Q: The target is a DUF7344 domain-containing protein from Natranaeroarchaeum: MGTHGRPASTERRSLTSGSGKRTSEIIRLLAPRRRQRLVAILEKRPATIDRHVVARTLVTEESDTNVPGSAAVQRVEIDLHHNHLPALDEAGVVQYDPERGTVQLRDTSQVKRVLAMVDRQRGYSSGL

The starting design is a 64-residue minibinder: QARRLLMGFPEWPNFDSPEAFAYFLMAMYYRELIAEGGLSEEEMREARRLLREAEESFEEYLAQ

Here is the predicted structure of the unmutated complex.
């Protein structure tokens, strides 16, 4: 009996086992608003970006100014270095090099899915 | 309120806590996963279990 061809599976859905557990961990990690903004900044820039540039962008967005003060940028940069970037790196959301002060988003399906969910919850719906 | 303005954060959806936000998104994730289909029977049972767990945790947090 000849075999008929199976349709090629091009993508597999995340399961509730290991991949689902990783997705829930990413959701927890992105609960702080600054982390969500941080990852959104990285998503727009696929290449490695300087931590200082991320901090300036965050201050600009959070304070509605295009000339962020150096003290405010420094405070955000310290917060990124000691808090947010290490946590996101450990979970595989970003790749963070603290010596070079550079960071890059890891482009995984789990990260993309979580960010899309977060965007929907921020009230981008025009129907409300 | 003054603290939110001083810190410059935009308004979150009506959650006071990162924990409540996380449980809410987990529930959304599992609901979407269930609705999309393609899960095996075992995966569906696990997804429904995790969904209930997230919903219960969210409700428990709100009851505080």
């Amino acid at each position: 009996m000849g075999t008929h061809g199976r349709p090629a599976s091009t993508e597999r859905r995340s399961l509730t086992s290991g991949s689902g557990k990783r997705t829930s961990e990413i959701i927890r990690l992105l609960a702080p608003r600054r982390r969500q903004r941080l990852v959104a900044i990285l998503e727009k820039r696929p290449a490695t970006i300087d931590r200082h540039v991320v901090a300036r962008t965050l201050v600009t967005e959070e304070s509605d100014t295009n000339v962020p003060g150096s003290a405010a940028v420094q405070r955000v940069e310290i917060d990124l270095h000691h808090n947010h970037l290490p946590a996101l790196d450990e979970a595989g959301v970003v790749q963070y090099d603290p010596e070079r002060g550079t960071v890059q988003l890891r482009d995984t399906s789990q990260v993309k899915r979580v960010l899309a969910m977060v965007d929907r919850q921020r009230g981008y719906s025009s129907g409300l | 309120q003054a603290r939110r303005l001083l810190m410059g954060f935009p308004e979150w959806p009506n959650f006071d806590s990162p924990e409540a936000f996380a449980y809410f998104l987990m529930a959304m994730y599992y609901r979407e996963l269930i609705a999309e289909g393609g899960l095996s029977e075992e995966e569906m049972r696990e997804a429904r279990r995790l969904l209930r767990e997230a919903e219960e945790s969210f409700e428990e947090y709100l009851a505080q």

Where do they meet?

A: The binder's second helix lies against target Ile27, Ala31 and Met117, with glutamates reaching target Arg13, Arg113 and Arg120. All structures and binding changes here are computed, not measured. Each mutant is built on and compared with the reference, the best design so far.

Q: The binder's Tyr30 grazes target Gly20 and Ser24, and its Glu46 meets target Thr16. Does tryptophan in place of Tyr30, with aspartate in place of Glu46, leave binding intact?

A: Yes, predicted binding is essentially untouched, and the reference stays. The binder shifts, resting Trp30 against target Gly20 and Thr23, while the shorter Asp46 loses steady contact. Gain and loss may cancel.

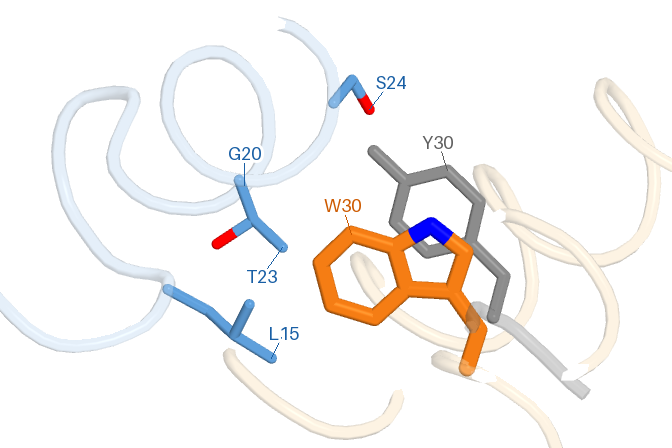
Tryptophan (orange) in place of Tyr30 (gray), with target Leu15, Gly20, Thr23 and Ser24 (blue). Only one of the repeated predictions is pictured each time, with dashes for its possible hydrogen bonds; only those that persist from model to model count as bonds in the text.

Q: Binder Ala22 and Met26 both touch target Arg28, and the methionine also meets target Ser24 and Ile27. What follows from serine in place of Ala22 and arginine in place of Met26?

A: Decline, as predicted, with no reliable placement of the binder. Polar groups may suit this patch poorly, particularly a positive charge beside target Arg28.

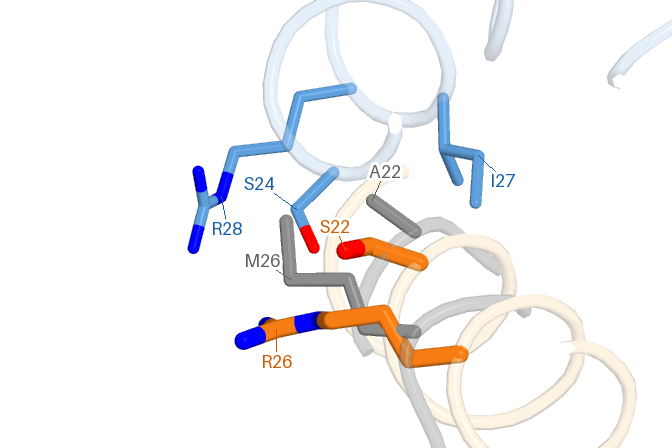
Arginine in place of Met26 and serine in place of Ala22, with target Ser24, Ile27 and Arg28.

Q: Binder Gly37 brushes target Arg13. Should we expect improvement from tyrosine in place of Gly37, plus glutamine in place of Glu46, beside target Thr16?

A: No, expect a decline. The binding position becomes uncertain; perhaps the loop needs glycine's flexibility.

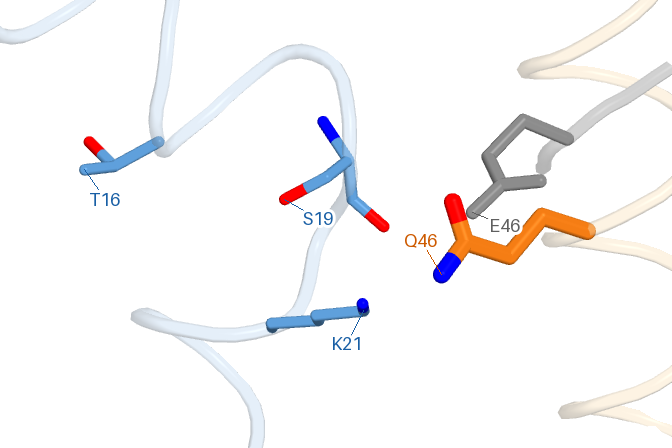
Glutamine in place of Glu46, with target Thr16, Ser19 and Lys21.

Q: Binder Trp12, in a loop, skims target Ala31 and Gln36; binder Tyr29 contacts target Thr23, Arg113 and Met117. Glutamine in place of Trp12 and phenylalanine in place of Tyr29: better, worse or tie?

A: Better, by prediction, so this becomes the reference. In a shifted pose, Phe29 adds target Gly20 and Ile27, Gln12 grazes target Gln121, and binder Tyr30 hydrogen-bonds to target Ser24. Dropping the hydroxyl may seat the ring more snugly, though either mutation could be responsible.

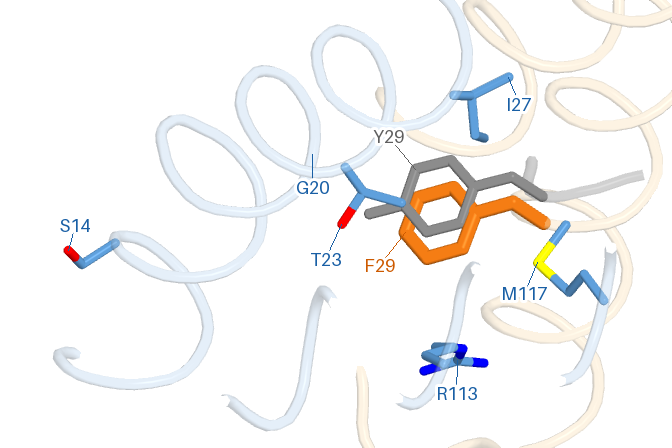
Phenylalanine in place of Tyr29, with target Gly20, Thr23, Ile27, Arg113 and Met117.

Q: Binder Arg3 and Ala54, in the first and third helices, have no steady target partners. Could proline in place of Arg3 and asparagine in place of Ala54 weaken the interaction?

A: Yes, they likely weaken it in the model. Neither makes contact, but binder Met26 loses target Arg28 and the Tyr30 hydrogen bond disappears, although binder Phe21 and Leu25 gain target Leu30 and Val118, respectively. Asparagine might unsettle the third helix.

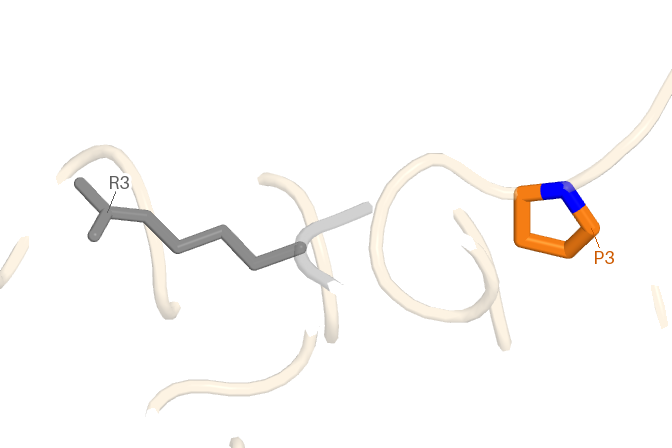
Proline in place of Arg3, the old binder overlaid on the new pose, with no target residue nearby.

Q: Binder Gln12 grazes target Gln121, and binder Ala22 meets target Arg28. Do asparagine in place of Gln12 and glycine in place of Ala22 weaken or strengthen association?

A: They greatly weaken predicted association, leaving no dependable pose. Glycine may loosen the main binding helix.

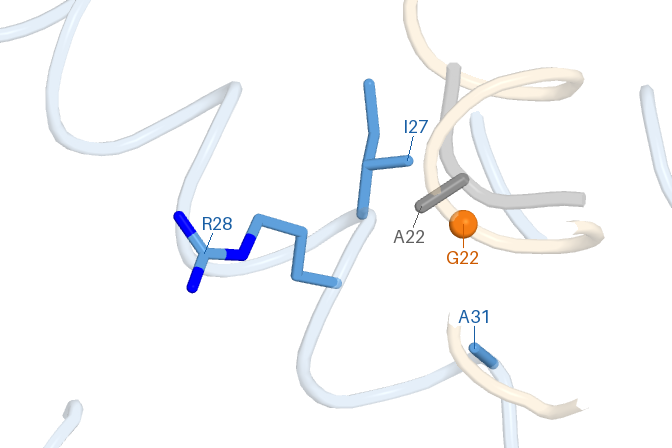
Glycine in place of Ala22, with target Ile27, Arg28 and Ala31.

Q: Binder Pro18 rests on target Ala31, while the binder's loop residue Gly38 has no regular partner. Does tryptophan in place of each leave binding intact?

A: No, it severely impairs predicted binding, and no convincing complex emerges. The large rings could crowd the interface or distort the loop.

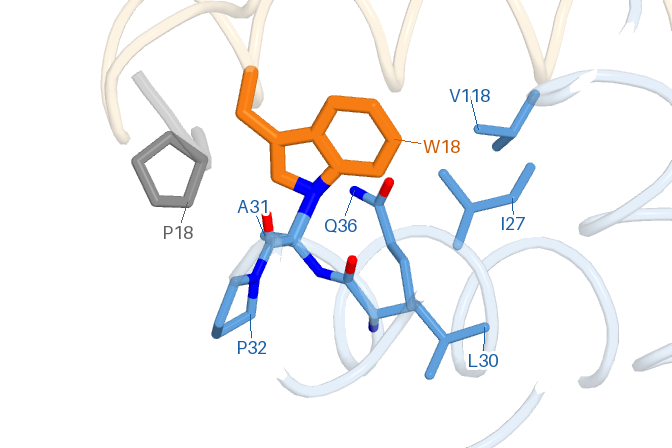
Tryptophan in place of Pro18, with target Leu30, Ala31, Pro32 and Gln36.

Q: Binder Ala2 lacks steady contacts, and binder Met26 now touches target Ile27 and Arg28. What word describes proline in place of Ala2 with leucine in place of Met26?

A: Improvement is the prediction, and both carry forward. Leu26 keeps those partners and adds target Ser24, which loses its hydrogen bond to binder Tyr30. Branched, nonpolar leucine may fit better, though Pro2, still without contacts, could contribute indirectly.

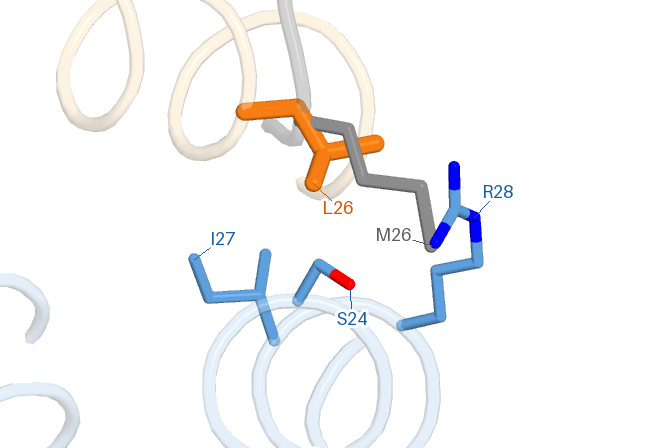
Leucine in place of Met26, with target Ser24, Ile27 and Arg28.

Q: Binder Phe24 meets target Gln121, and binder Leu25 lies against target Ile27 and Met117. Should methionine in place of Phe24 and proline in place of Leu25 improve the binder?

A: No, expect a steep decline, with the binder's placement unresolved. A mid-helix proline removes a backbone hydrogen bond and probably disrupts the binding face.

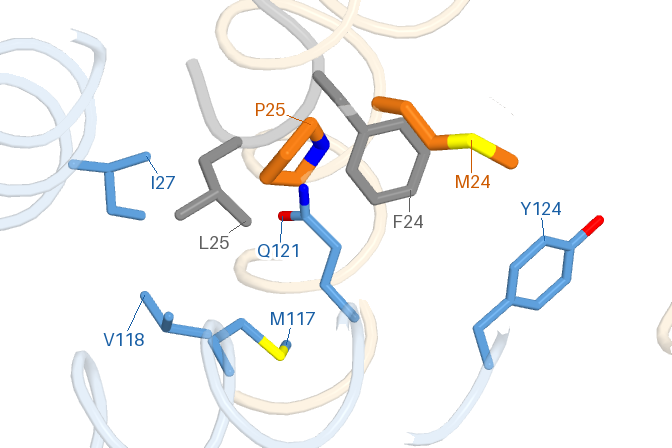
Proline in place of Leu25 and methionine in place of Phe24, with target Ile27, Met117, Val118 and Gln121.

Q: Binder Ala22 lightly touches target Ile27, Arg28 and Ala31; binder Glu36 forms a salt bridge with target Arg113. How would you tag arginine in place of Ala22 with leucine in place of Glu36?

A: Far worse in the prediction, without a trustworthy pose. Arginine may be too bulky and positive there, and leucine cannot form a salt bridge.

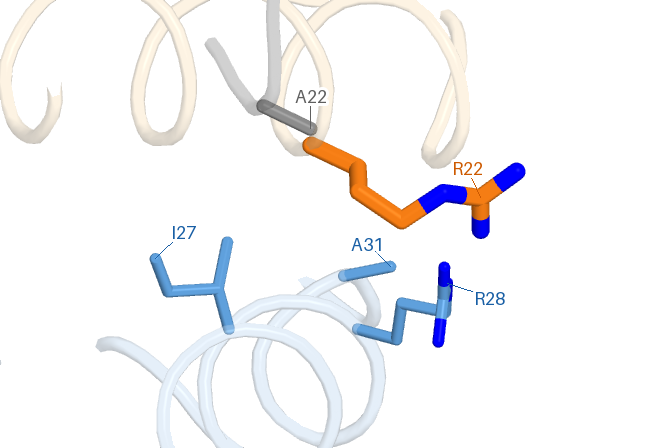
Arginine in place of Ala22, with target Ile27, Arg28 and Ala31.

Q: Could arginine in place of that bridging Glu36 weaken the interaction, together with alanine in place of Phe9, a binder loop residue without steady contacts?

A: Yes, weakening is expected. Neither new residue holds onto the target, and the binder shifts: its Phe21 loses target Gln36, and its Phe29 loses target Arg113 and Met117. Repulsion between arginines is a plausible cause.

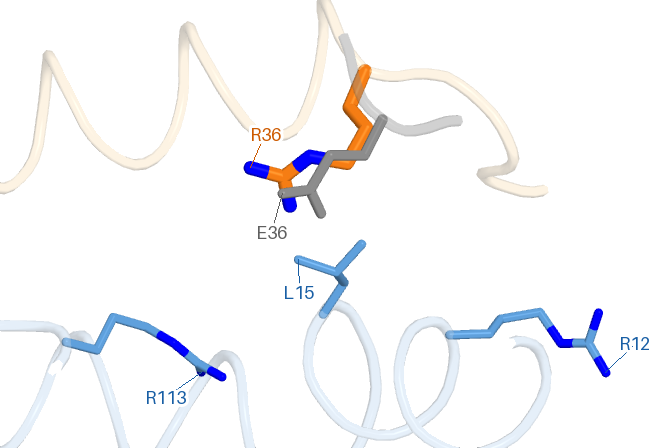
Arginine in place of Glu36, with target Arg12, Leu15 and Arg113.

Q: Binder Met28 contacts target Met117, and binder Glu43 contacts target Thr16. Do phenylalanine in place of Met28 and arginine in place of Glu43 weaken or strengthen association?

A: They sharply weaken modelled association, and no clear arrangement remains. The rigid ring may fit badly, or added positive charge may oppose this arginine-rich site.

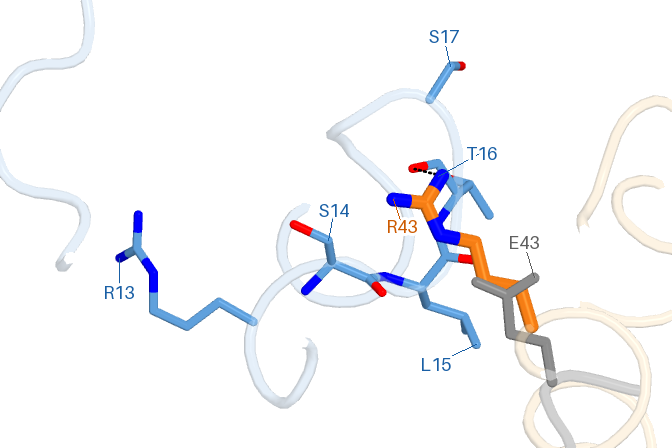
Arginine in place of Glu43, with target Arg13 through Ser17.

Q: Binder Gln12 now lacks a steady partner, while binder Phe21 touches target Gln36 and Val118. Do serine in place of Gln12 and leucine in place of Phe21 leave binding intact?

A: No, they impair predicted binding. Ser12 only brushes target Tyr124 and Ser125, and Leu21 merely skims target Ala31, Gln36 and Gln121. The binder moves, breaking the bridges from its Glu32 and Glu36 to target Arg113. The aromatic ring may have been an anchor.

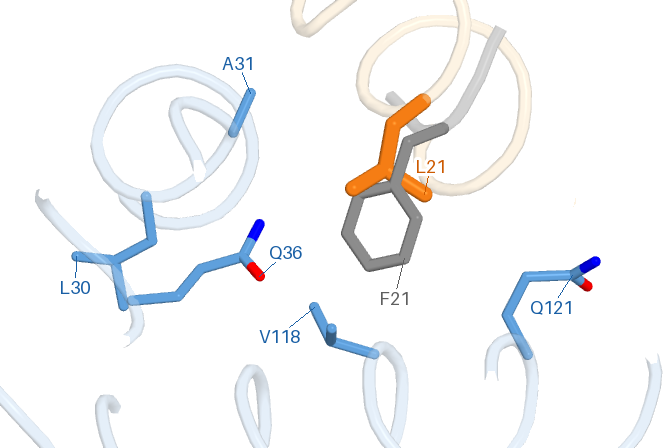
Leucine in place of Phe21, with target Ala31, Gln36, Val118 and Gln121.

Q: Binder Glu32 and Glu36 both pair with target Arg113, the former also with target Arg120. What about aspartate in place of Glu32 and glutamine in place of Glu36?

A: Decline, predicted to be large. The pose shifts, Asp32 bridges only to target Arg120, Gln36 makes no lasting contact, and binder Phe29 loses target Arg113. Holding that arginine probably takes both reach and negative charge.

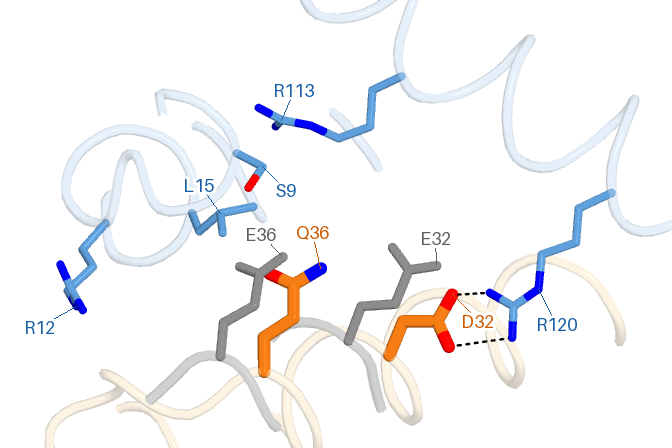
Aspartate in place of Glu32 and glutamine in place of Glu36, with target Arg12, Arg113 and Arg120.

Q: Binder Arg4 has no steady contact, and binder Leu33 just reaches target Arg113. Should we expect improvement from histidine in place of Arg4 and glutamate in place of Leu33?

A: Yes, improvement is expected, making this the reference. Glu33 takes over binder Glu36's bridge to target Arg113, and binder Leu25 gains target Val118. Charge matching is the likely reason, though His4, which stays off the interface, changes alongside it.

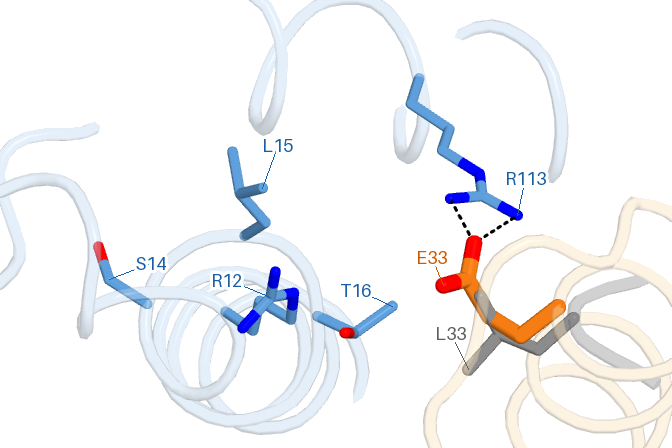
Glutamate in place of Leu33, with target Arg12, Leu15 and Arg113.

Q: Binder Arg3 still lacks a partner, and binder Tyr23 grazes target Arg28. Proline in place of Arg3 with alanine in place of Tyr23: better, worse or tie?

A: Better, as computed, and both are kept. Neither new residue steadily touches the target, so contacts don't explain the gain. Pro3 also appears in an earlier, poorer mutant, suggesting that the accompanying mutation or background matters.

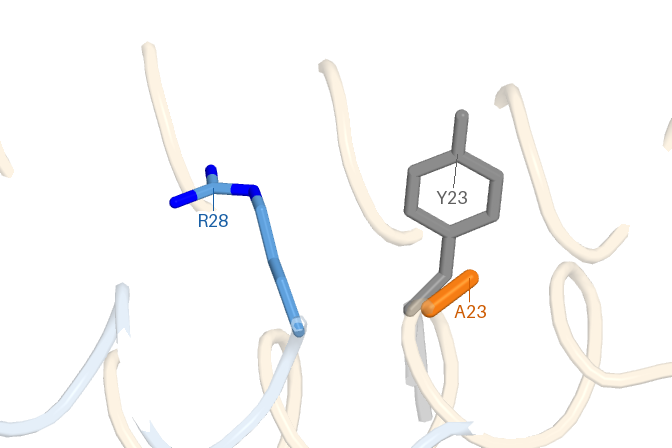
Alanine in place of Tyr23, with target Arg28.

Q: Which design is best overall?

A: That one, predicted to be far better than the start, with a confidently modelled interface: QPPHLLMGFPEQPNFDSPEAFAAFLLAMFYREEIAEGGLSEEEMREARRLLREAEESFEEYLAQ

It carries forward Pro2, Pro3, His4, Gln12, Ala23, Leu26, Phe29 and Glu33.

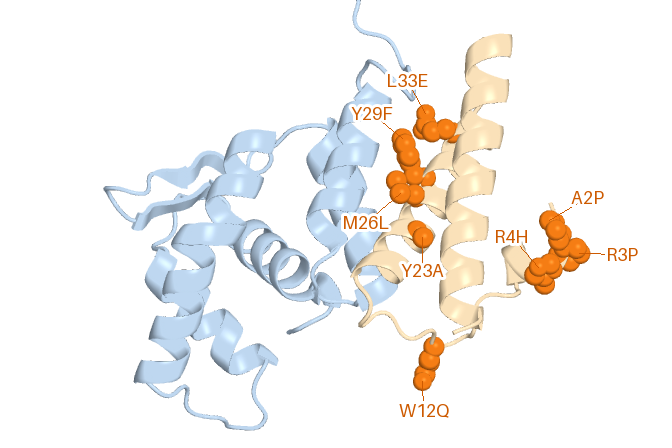
The whole final complex, target pale blue and binder pale orange, with side chains that differ from the start as orange spheres.

Q: What does this target want from a binder?

A: The predictions favor a helix with a nonpolar face followed by glutamates, though paired mutations leave individual credit uncertain. On that face they favor aromatic Phe21 against target Gln36 and Val118, Leu25 against target Ile27 and Met117, Leu26 against target Ser24, Ile27 and Arg28, and Phe29 against target Gly20, Thr23 and Ile27. Long acidic side chains suit the arginines: binder Glu32 pairs with target Arg113 and Arg120, binder Glu33 with target Arg13 and Arg113, and binder Glu36 with target Arg13.

They also favor keeping the binder's Pro18, small Ala22 and loop glycines, with the Gly37 backbone hydrogen-bonding to target Arg13. They argue against arginine at binder positions 22, 26, 36 and 43, shortening or neutralizing the bridging glutamates, and glycine or proline in the middle of the binding helix.